Client: A tryptophan sits at the heart of the site on my target, a pyridoxamine 5'-phosphate oxidase N-terminal domain-containing protein from Micrococcales.

The target sequence is: MTAQPEIPAEYADLLEIPVASLSTVGPSGYPQVSAVWFLAEDGRIKTSIHESRQKFKNAVRTGKATWLFVDPANPYRTLEIRGDVSVEEDFPALDFMRRQFAKYGTSPEEFQGEKDEGRKVLVVTPVRVRTWG

My starting antibody Fv is: VH: QVQLQESGPGLVKPSETLSLTCTVSGGSMYIKTALYTWIRQSPGKGLEWIGHIDLKGITDYNPSLKSRLTISIDTSKTQFSLKLSSVTAADTAIYYCVRALWPISVIIWGQGTMVTVSS VL: DIQMTQSPSSLSASVGDRVTITCQASQDVDDDLNWYQQKPGKAPKLLIYDAAILQTGVPSRFSGSGSGTDFTFTISSLQPEDIATYFCQHDYATPWAFGGGTKVEIK

A model of the two together, with the target as the first chain:
């Protein structure tokens, strides 16, 4: 296994933006891209997600996903992270969900959706990092 | 708990401006990605999305109402507002304020307020 | 704009019956389809989001299924407290759109 690439320090601020694009490959072979809440921790990009969502199923099936972060103040400044997918449990404690939601100024107690054993953490470990700008 | 409460006149004359305020209480208005939203419900059109505004003041309006519509936000008062100009009887509805957190599925509804457009 | 066509507009069933409501989107909305319950004088209450995921505290007799353009909402065993109007709604794009509603009554 090769060493995990580092995210350049001058792009670390892009990991603090509220919403980024997550790309996965669906059963038809078309990429699916959507806006997603996220939290960067320990050099990995993570998101709380219910296992019933298509993007979760896509990521787990292929083992691969890509994140794109675009500077809201400068559309020519971008960070792309391609990586390997893993899944962590978060129920019943919801410790990760609490950390992620704190980034946005809220908490799991205000989340009205299902908080059950299907509430997972989708983890992307970088394999390739690309910057522009 | 975060609560949303609509306020404003329940009766508006035709051709005048409908003006409503939503007060957010029991929590912070400064939740990242929050979309402060107006929805109305009438017998003729059912539930209709009017538009929304975010904390930066960026708006998105229903094209059917856009020419008459202004949504504003005042974070210092924990409020956002709706103005709909040149109203007719077709604008008679229950008006709801709503907070949605984009792109996740979190939504909080106000209790709704009836607005009647009549002479 | 995306339109939601909901059927039936009303139905009447006995306590314990299985109730099914359908909703069709005019174009593909992925799984971005929600179901609401509304009782007279109250705001709509979200029951199911993203086609099939129950809100916290919603009884398990409620369920949803489907993706793309065709969606189904089911009450497996109708209870007296389920008398209400039910709406589908997509949040795939703006403007959001709601179905016309299904009024559910007890025989």
């Amino acid at each position: 296994m090769t060493a995990q690439p580092e995210i350049p320090a001058e792009y670390a601020d892009l990991l603090e933006i509220p919403v980024a694009s997550l790309s996965t490959v669906g059963p038809s072979g078309y990429p699916q891209v959507s806006a997603v809440w996220f939290l960067a921790e320990d050099g990995r990009i993570k998101t709380s997600i219910h296992e019933s969502r298509q993007k979760f199923k896509n990521a787990v099936r292929t083992g691969k996903a890509t994140w794109l972060f675009v500077d809201p103040a400068n559309p020519y400044r971008t960070l792309e992270i391609r990586g390997d997918v893993s899944v962590e449990e978060d129920f019943p404690a919801l410790d990760f969900m609490r950390r992620q939601f704190a980034k946005y100024g809220t908490s799991p107690e205000e989340f009205q959706g299902e908080k059950d054993e299907g509430r997972k953490v989708l983890v992307v470990t970088p394999v390739r990092v690309r910057t522009w700008g | 708990q975060v609560q949303l409460q609509e306020s404003g006149p329940g009766l508006v004359k035709p051709s005048e401006t409908l003006s409503l305020t939503c007060t957010v209480s029991g929590g912070s208005m400064y939740i990242k990605t929050a979309l402060y939203t107006w929805i109305r419900q009438s017998p003729g059109k059912g539930l209709e999305w009017i538009g929304h505004i975010d904390l930066k003041g960026i708006t998105d309006y229903n094209p059917s109402l856009k020419s008459r519509l202004t949504i504003s936000i005042d974070t210092s008062k924990t409020q956002f507002s709706l103005k709909l100009s040149s109203v007719t009887a077709a604008d008679t509805a229950i008006y709801y304020c709503v907070r949605a957190l984009w792109p996740i599925s979190v939504i909080i509804w106000g209790q709704g307020t009836m607005v009647t457009v009549s002479s | 704009d995306i339109q939601m066509t909901q059927s039936p507009s009303s139905l009447s069933a006995s306590v314990g019956d299985r109730v099914t409501i359908t909703c069709q989107a005019s174009q593909d909305v992925d799984d971005d389809l929600n179901w609401y319950q509304q009782k007279p004088g109250k705001a709509p209450k979200l029951l199911i989001y993203d086609a099939a995921i129950l809100q916290t505290g919603v009884p398990s007799r409620f369920s949803g299924s489907g993706s793309g353009t065709d969606f189904t909402f089911t009450i497996s065993s109708l209870q007296p407290e389920d008398i209400a109007t039910y709406f589908c709604q997509h949040d795939y794009a703006t403007p959001w759109a709601f179905g016309g509603g299904t009024k559910v009554e007890i025989k």

How do they meet?

Consultant: All structures and binding outcomes here are computed, not measured. I mark antibody residues HC or LC, for heavy or light chain, and number each chain sequentially; unprefixed residues are the target's.

Your tryptophan is W37, surrounded by HC T33 of CDR-H1 and HC residues 101 to 104 of CDR-H3. Nearby, HC K32 holds the backbone of K103 and Y104. LC D31 and LC D50 form salt bridges with R53, while CDR-L2 follows the loop around Q112.

Client: Could you help me understand how HC W102→F + LC Q55→L affects recognition?

Consultant: Predicted recognition improves, and this variant becomes the current lead. HC F102 keeps the larger ring's packing against V19 and A35 and its backbone hydrogen bond to W37. LC L55 trades a hydrogen bond to the G113 backbone for packing there, still touching Q112. Both spots seem content with compact hydrophobic groups, though either mutation could supply the gain.

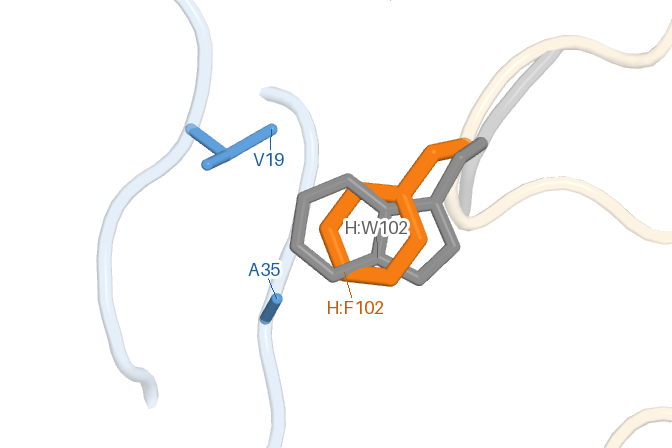
HC W102→F beside V19 and A35, with the old side chain gray, the new one orange and target residues blue. The close-ups each come from a single predicted structure, whose polar contacts are dashed; a bond that most other predictions lack is treated as absent in the text.

Client: Is HC Y30→F + LC D31→M + LC L54→F an improvement or a regression?

Consultant: A predicted regression. HC position 30 and LC position 54 only graze the target before and after. LC M31, however, loses the aspartate's salt bridge to R53 and hydrogen bond to the Q54 backbone. Removing that charge is the likeliest cost.

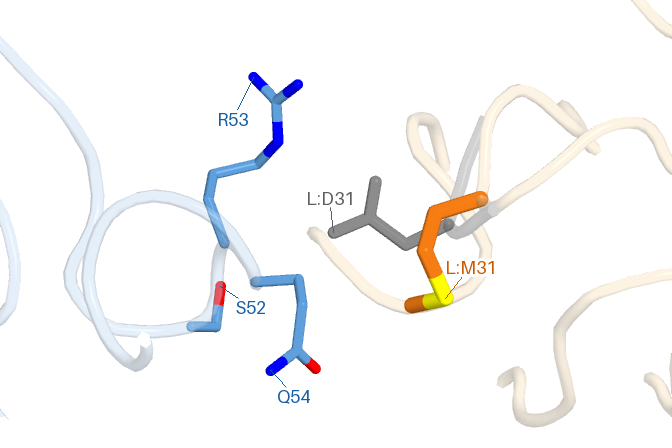
LC D31→M near S52, R53 and Q54.

Client: Imagine the current lead with only HC Y30→W + LC I53→V + LC L54→I changed. How does affinity compare?

Consultant: Modelled affinity is lower. LC I53 rests against H50, R53 and E114, and the shorter valine no longer reaches R53. The other two positions stay marginal. Elsewhere, HC K32 loses its packing against K103 while HC I108 gains Q112. The lost packing may explain the decline.

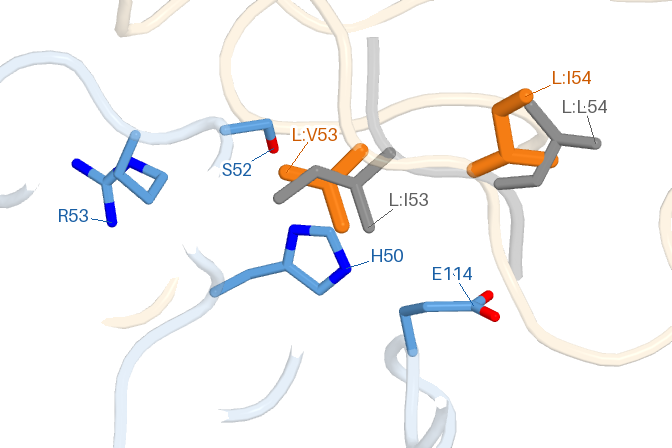
LC I53→V + LC L54→I with H50, R53 and E114.

Client: What does HC I31→V + HC T33→S + LC L54→R do to binding?

Consultant: It greatly weakens predicted binding. HC T33 hydrogen-bonds to W37 and lies against both W37 and Y104; serine keeps only the W37 packing. Threonine's methyl group may both fill space and orient the hydroxyl. HC V31 still meets T106, and a new backbone hydrogen bond from LC R54 to E114 does not rescue the variant.

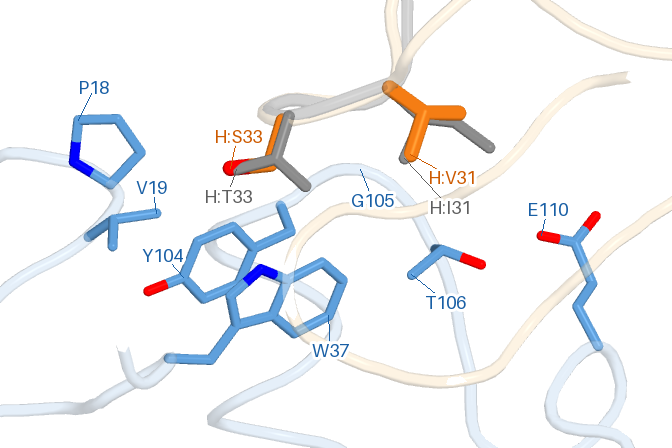
HC T33→S + HC I31→V among W37, Y104 and T106.

Client: In your opinion, does HC I31→V + HC I104→V + LC L55→Q push affinity up or down?

Consultant: Down, by the prediction. HC V31 now merely brushes T106, HC V104 retains W37, and LC Q55 keeps Q112 but lets go of G113. Each mutation trims hydrophobic surface, so small losses may add up.

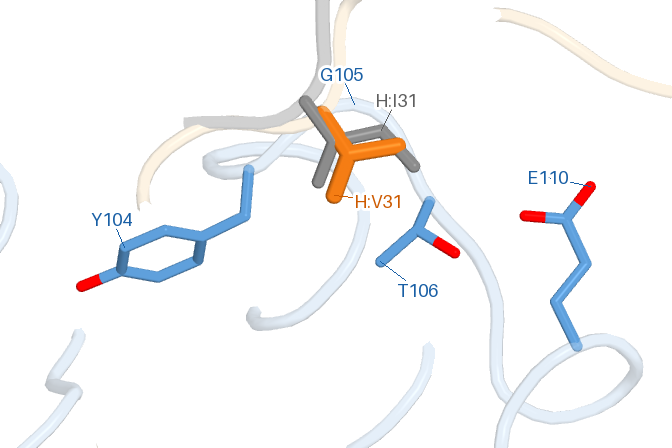
HC I31→V beside Y104, G105 and T106.

Client: How is recognition affected by HC K32→I + HC I104→Y?

Consultant: Computed recognition suffers badly. HC I32 preserves the backbone pairing with target Y104 and touches P18, but has no amine to hydrogen-bond to the K103 backbone. HC Y104 adds F111 to its W37 contact, yet LC I53 leaves R53, and LC T56 swaps a hydrogen bond to G113 for one to E114. The missing lysine or the bulky tyrosine could be responsible.

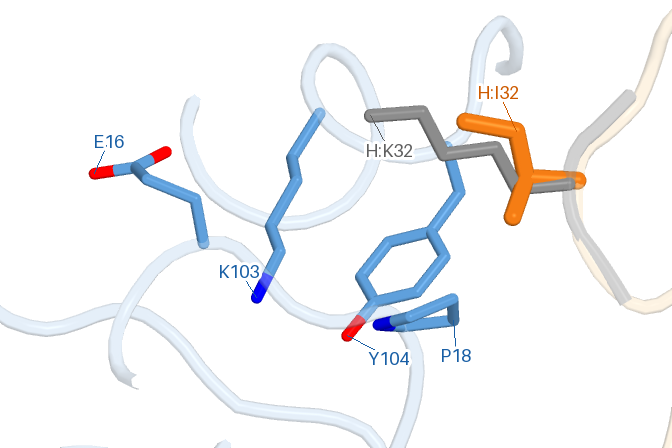
HC K32→I with P18, K103 and Y104.

Client: Does HC I31→L + HC P103→M + LC D31→N improve on the current lead or fall behind?

Consultant: It falls far behind in predicted binding. The antibody cannot be placed reliably, so its new contacts are unknown. The original residues touch T106, the A35 and W37 patch, and R53, respectively. Losing proline's rigidity or aspartate's charge is a plausible cause.

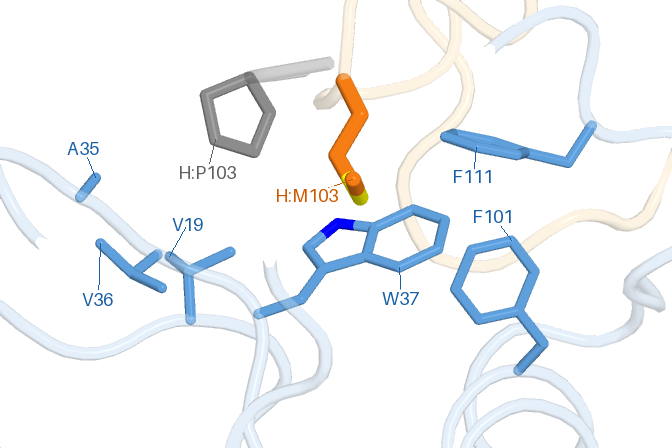
HC P103→M near A35, V36 and W37.

Client: Suppose the only differences are HC L101→Q + HC P103→Q + LC D32→F. What affinity should I expect?

Consultant: Expect a much lower one, again without a trustworthy binding pose. In the current lead, both HC residues lean on W37, and LC D32 forms a salt bridge with R53. I infer that polar amides suit the indole poorly, and phenylalanine cannot replace the charge.

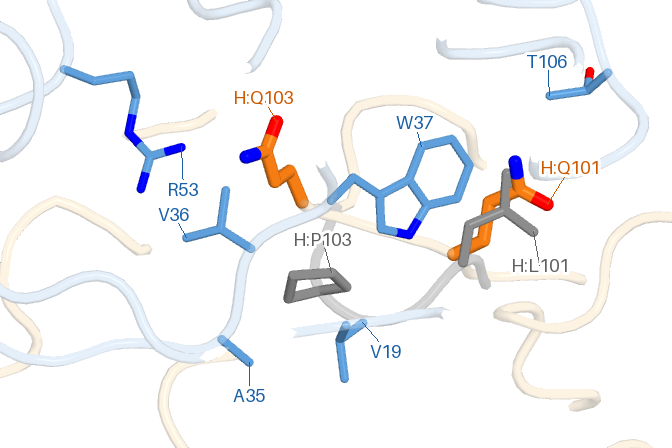
HC P103→Q + HC L101→Q, laid onto the current lead's pose, near A35, V36 and W37.

Client: What happens to binding with HC F102→H + HC V106→I?

Consultant: It weakens sharply in the model, and no dependable arrangement emerges. Histidine brings polarity to the position facing nonpolar V19 and A35, while isoleucine adds bulk where HC V106 meets F111 and Q112. Either might disturb CDR-H3.

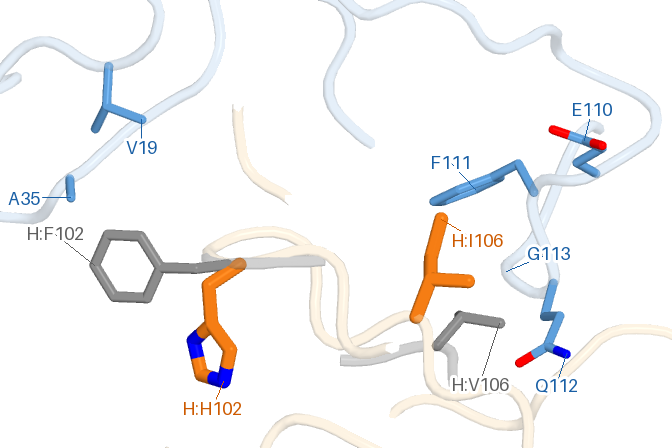
HC V106→I + HC F102→H with V19, A35, F111 and Q112.

Client: Which way does HC L101→N + LC L54→V move affinity?

Consultant: Predicted affinity goes far down, with the pose too uncertain to read. LC L54 hardly reaches E114, whereas HC L101 sits against W37. I therefore suspect the asparagine, another polar replacement for that leucine.

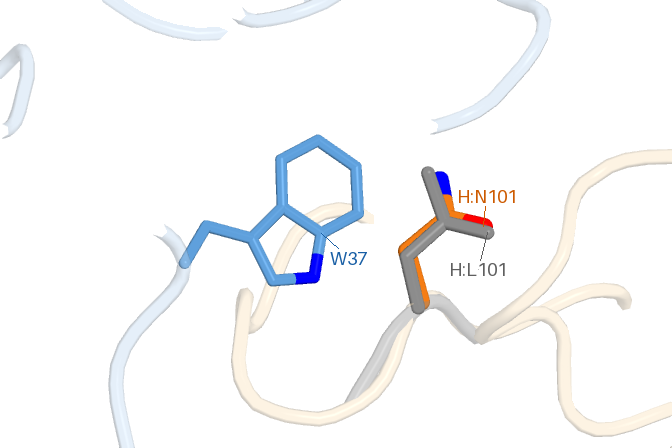
HC L101→N beside W37.

Client: Can you explain the effect of HC Y30→S + HC Y36→F + HC I58→R on recognition?

Consultant: Recognition is predicted to improve, and all three mutations enter the current lead. HC S30 loses a glancing touch on Y104, and the other two positions have no lasting target contact before or after. The contacts do not explain this gain.

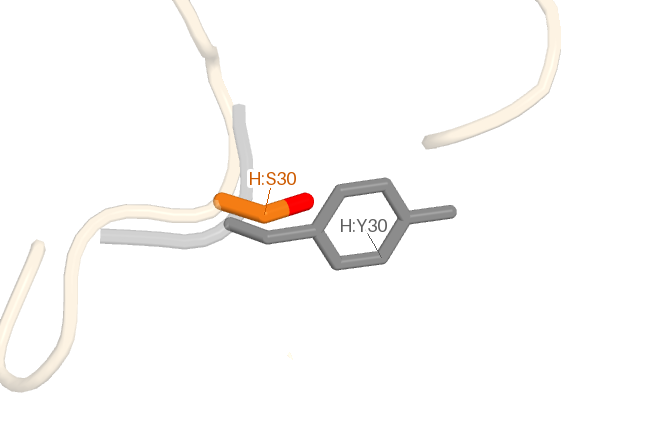
HC Y30→S, with no target residue close enough to draw.

Client: For binding, is HC S30→Y + HC K56→G + LC Y49→P a step forward or back?

Consultant: Forward, as modelled, making this the current lead. The restored HC Y30 skims Y104 and G105, and HC position 56 stays off the target. In the framework, LC P49 gives up tyrosine's packing against G113 and E114 and its hydrogen bond to the E114 backbone.

Meanwhile, LC L54 gains a backbone pairing with K115, HC L101 reaches F111 and HC P103 reaches V36, although HC V106 loses Q112 and G113. Removing the LC tyrosine may let the interface resettle, but no variant isolates it.

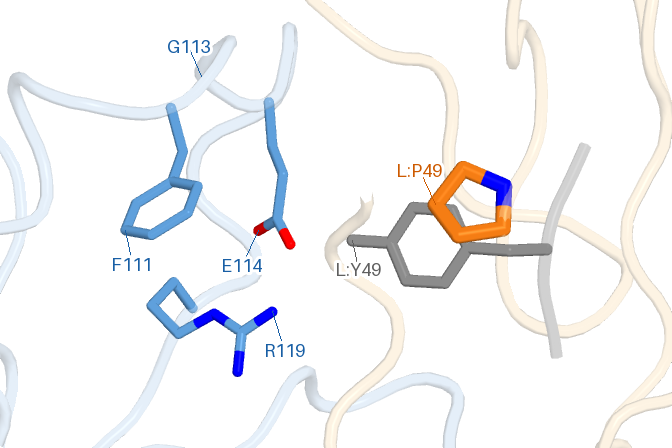
LC Y49→P near F111, G113 and E114.

Client: Picture that lead carrying HC T33→A + HC L101→D + HC F102→L. How does its affinity compare?

Consultant: Computed affinity is far lower. HC A33 loses the W37 hydrogen bond and Y104 packing, HC D101 leaves W37, and HC L102 makes none of phenylalanine's contacts. HC K32 also loses its hydrogen bonds to K103 and Y104. The grip around W37 appears to unravel from several sides.

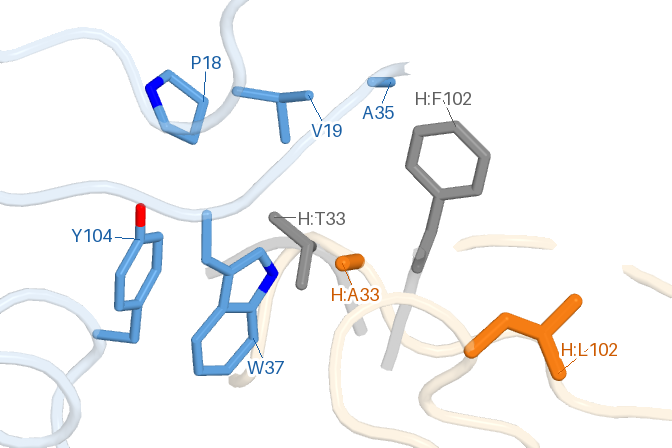
HC T33→A + HC F102→L among V19, A35, W37 and Y104.

Client: What does HC L101→F + HC P103→I + LC D31→E do?

Consultant: It weakens modelled binding severely. HC F101 keeps W37 but loses F111, HC I103 shifts from W37 toward V19, and HC F102 loses its backbone hydrogen bond to W37. LC E31 retains the charge yet loses the R53 salt bridge, suggesting that side-chain length matters there too.

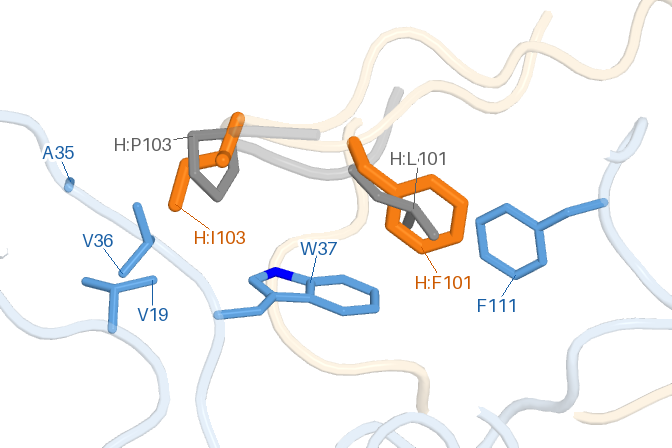
HC P103→I + HC L101→F with V19, W37 and F111.

Client: Would you say HC P103→I + LC L54→I + LC L55→I raises or lowers affinity?

Consultant: It lowers predicted affinity a great deal. HC I103 touches the same residues as proline, and LC I55 still meets Q112. LC I54 bonds to E114 instead of K115. Elsewhere, HC S105 gains a backbone pairing with Q112, but HC I31 loses T106 and HC L101 loses F111. Every variant replacing HC P103 fares much worse, always alongside other mutations, so I suspect proline shapes the loop.

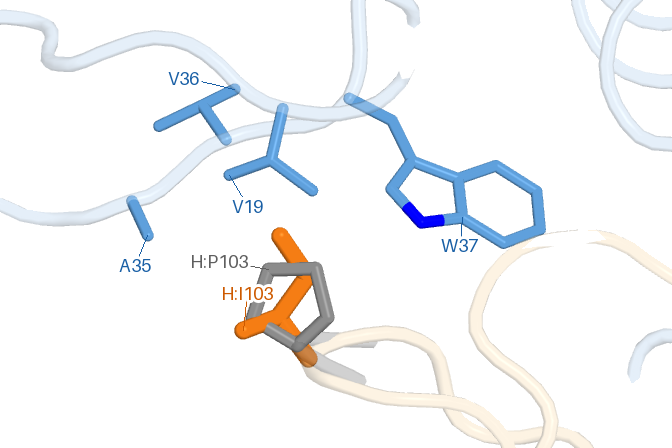
HC P103→I beside V19, A35, V36 and W37.

Client: I wonder how HC F102→W + HC I104→V + LC L55→Q changes recognition.

Consultant: Recognition suffers heavily in the prediction. Both HC positions keep their contacts, and LC Q55 even adds hydrogen bonds to the Q112 and G113 backbone. However, LC L54 releases K115, and HC L101 again loses F111. Extra hydrogen bonds apparently need not pay for a poorer fit nearby.

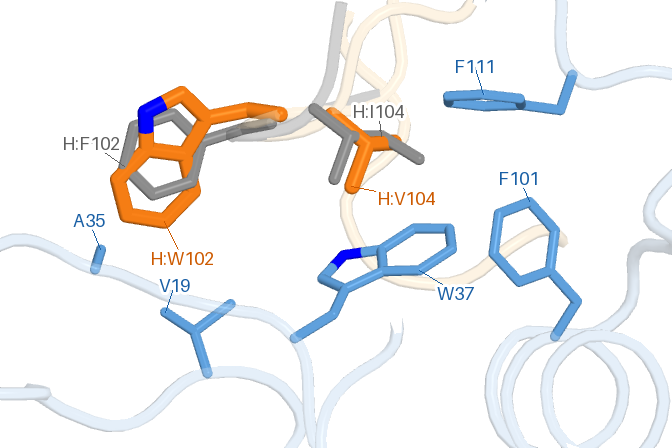
HC F102→W + HC I104→V with V19, A35, W37 and F111.

Client: Which design comes out best overall?

Consultant: The current lead, predicted to bind far better than the start, with a confidently modelled interface. It carries HC Y36→F + HC K56→G + HC I58→R + HC W102→F + LC Y49→P + LC Q55→L.

Its sequence is: VH: QVQLQESGPGLVKPSETLSLTCTVSGGSMYIKTALFTWIRQSPGKGLEWIGHIDLGGRTDYNPSLKSRLTISIDTSKTQFSLKLSSVTAADTAIYYCVRALFPISVIIWGQGTMVTVSS VL: DIQMTQSPSSLSASVGDRVTITCQASQDVDDDLNWYQQKPGKAPKLLIPDAAILLTGVPSRFSGSGSGTDFTFTISSLQPEDIATYFCQHDYATPWAFGGGTKVEIK

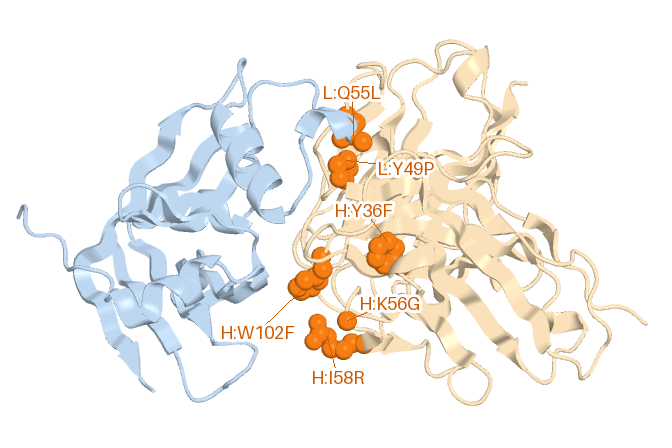
The whole final complex, with the target pale blue, the antibody pale orange and side chains that differ from the start as orange spheres.

Client: So what does this target want from a binder?

Consultant: The predictions favor a hydrophobic CDR-H3 over W37, V19, A35 and F111, built from HC L101, HC F102, HC P103, HC I104 and HC V106. Beside it, they favor HC I31 against T106, HC K32 bonding to the K103 and Y104 backbone, and HC T33 offering W37 a hydroxyl.

R53 is best met by aspartates at LC positions 31, 32 and 50. Along Q112 to K115, the preference is for packing by LC I53 and LC L55, with backbone hydrogen bonds from LC L54, LC T56 and LC V58.

The predictions discourage polar residues at HC positions 101 and 102, replacing HC P103, trimming HC T33 and altering the aspartates. Since the mutations come in groups, each single-position preference remains an inference.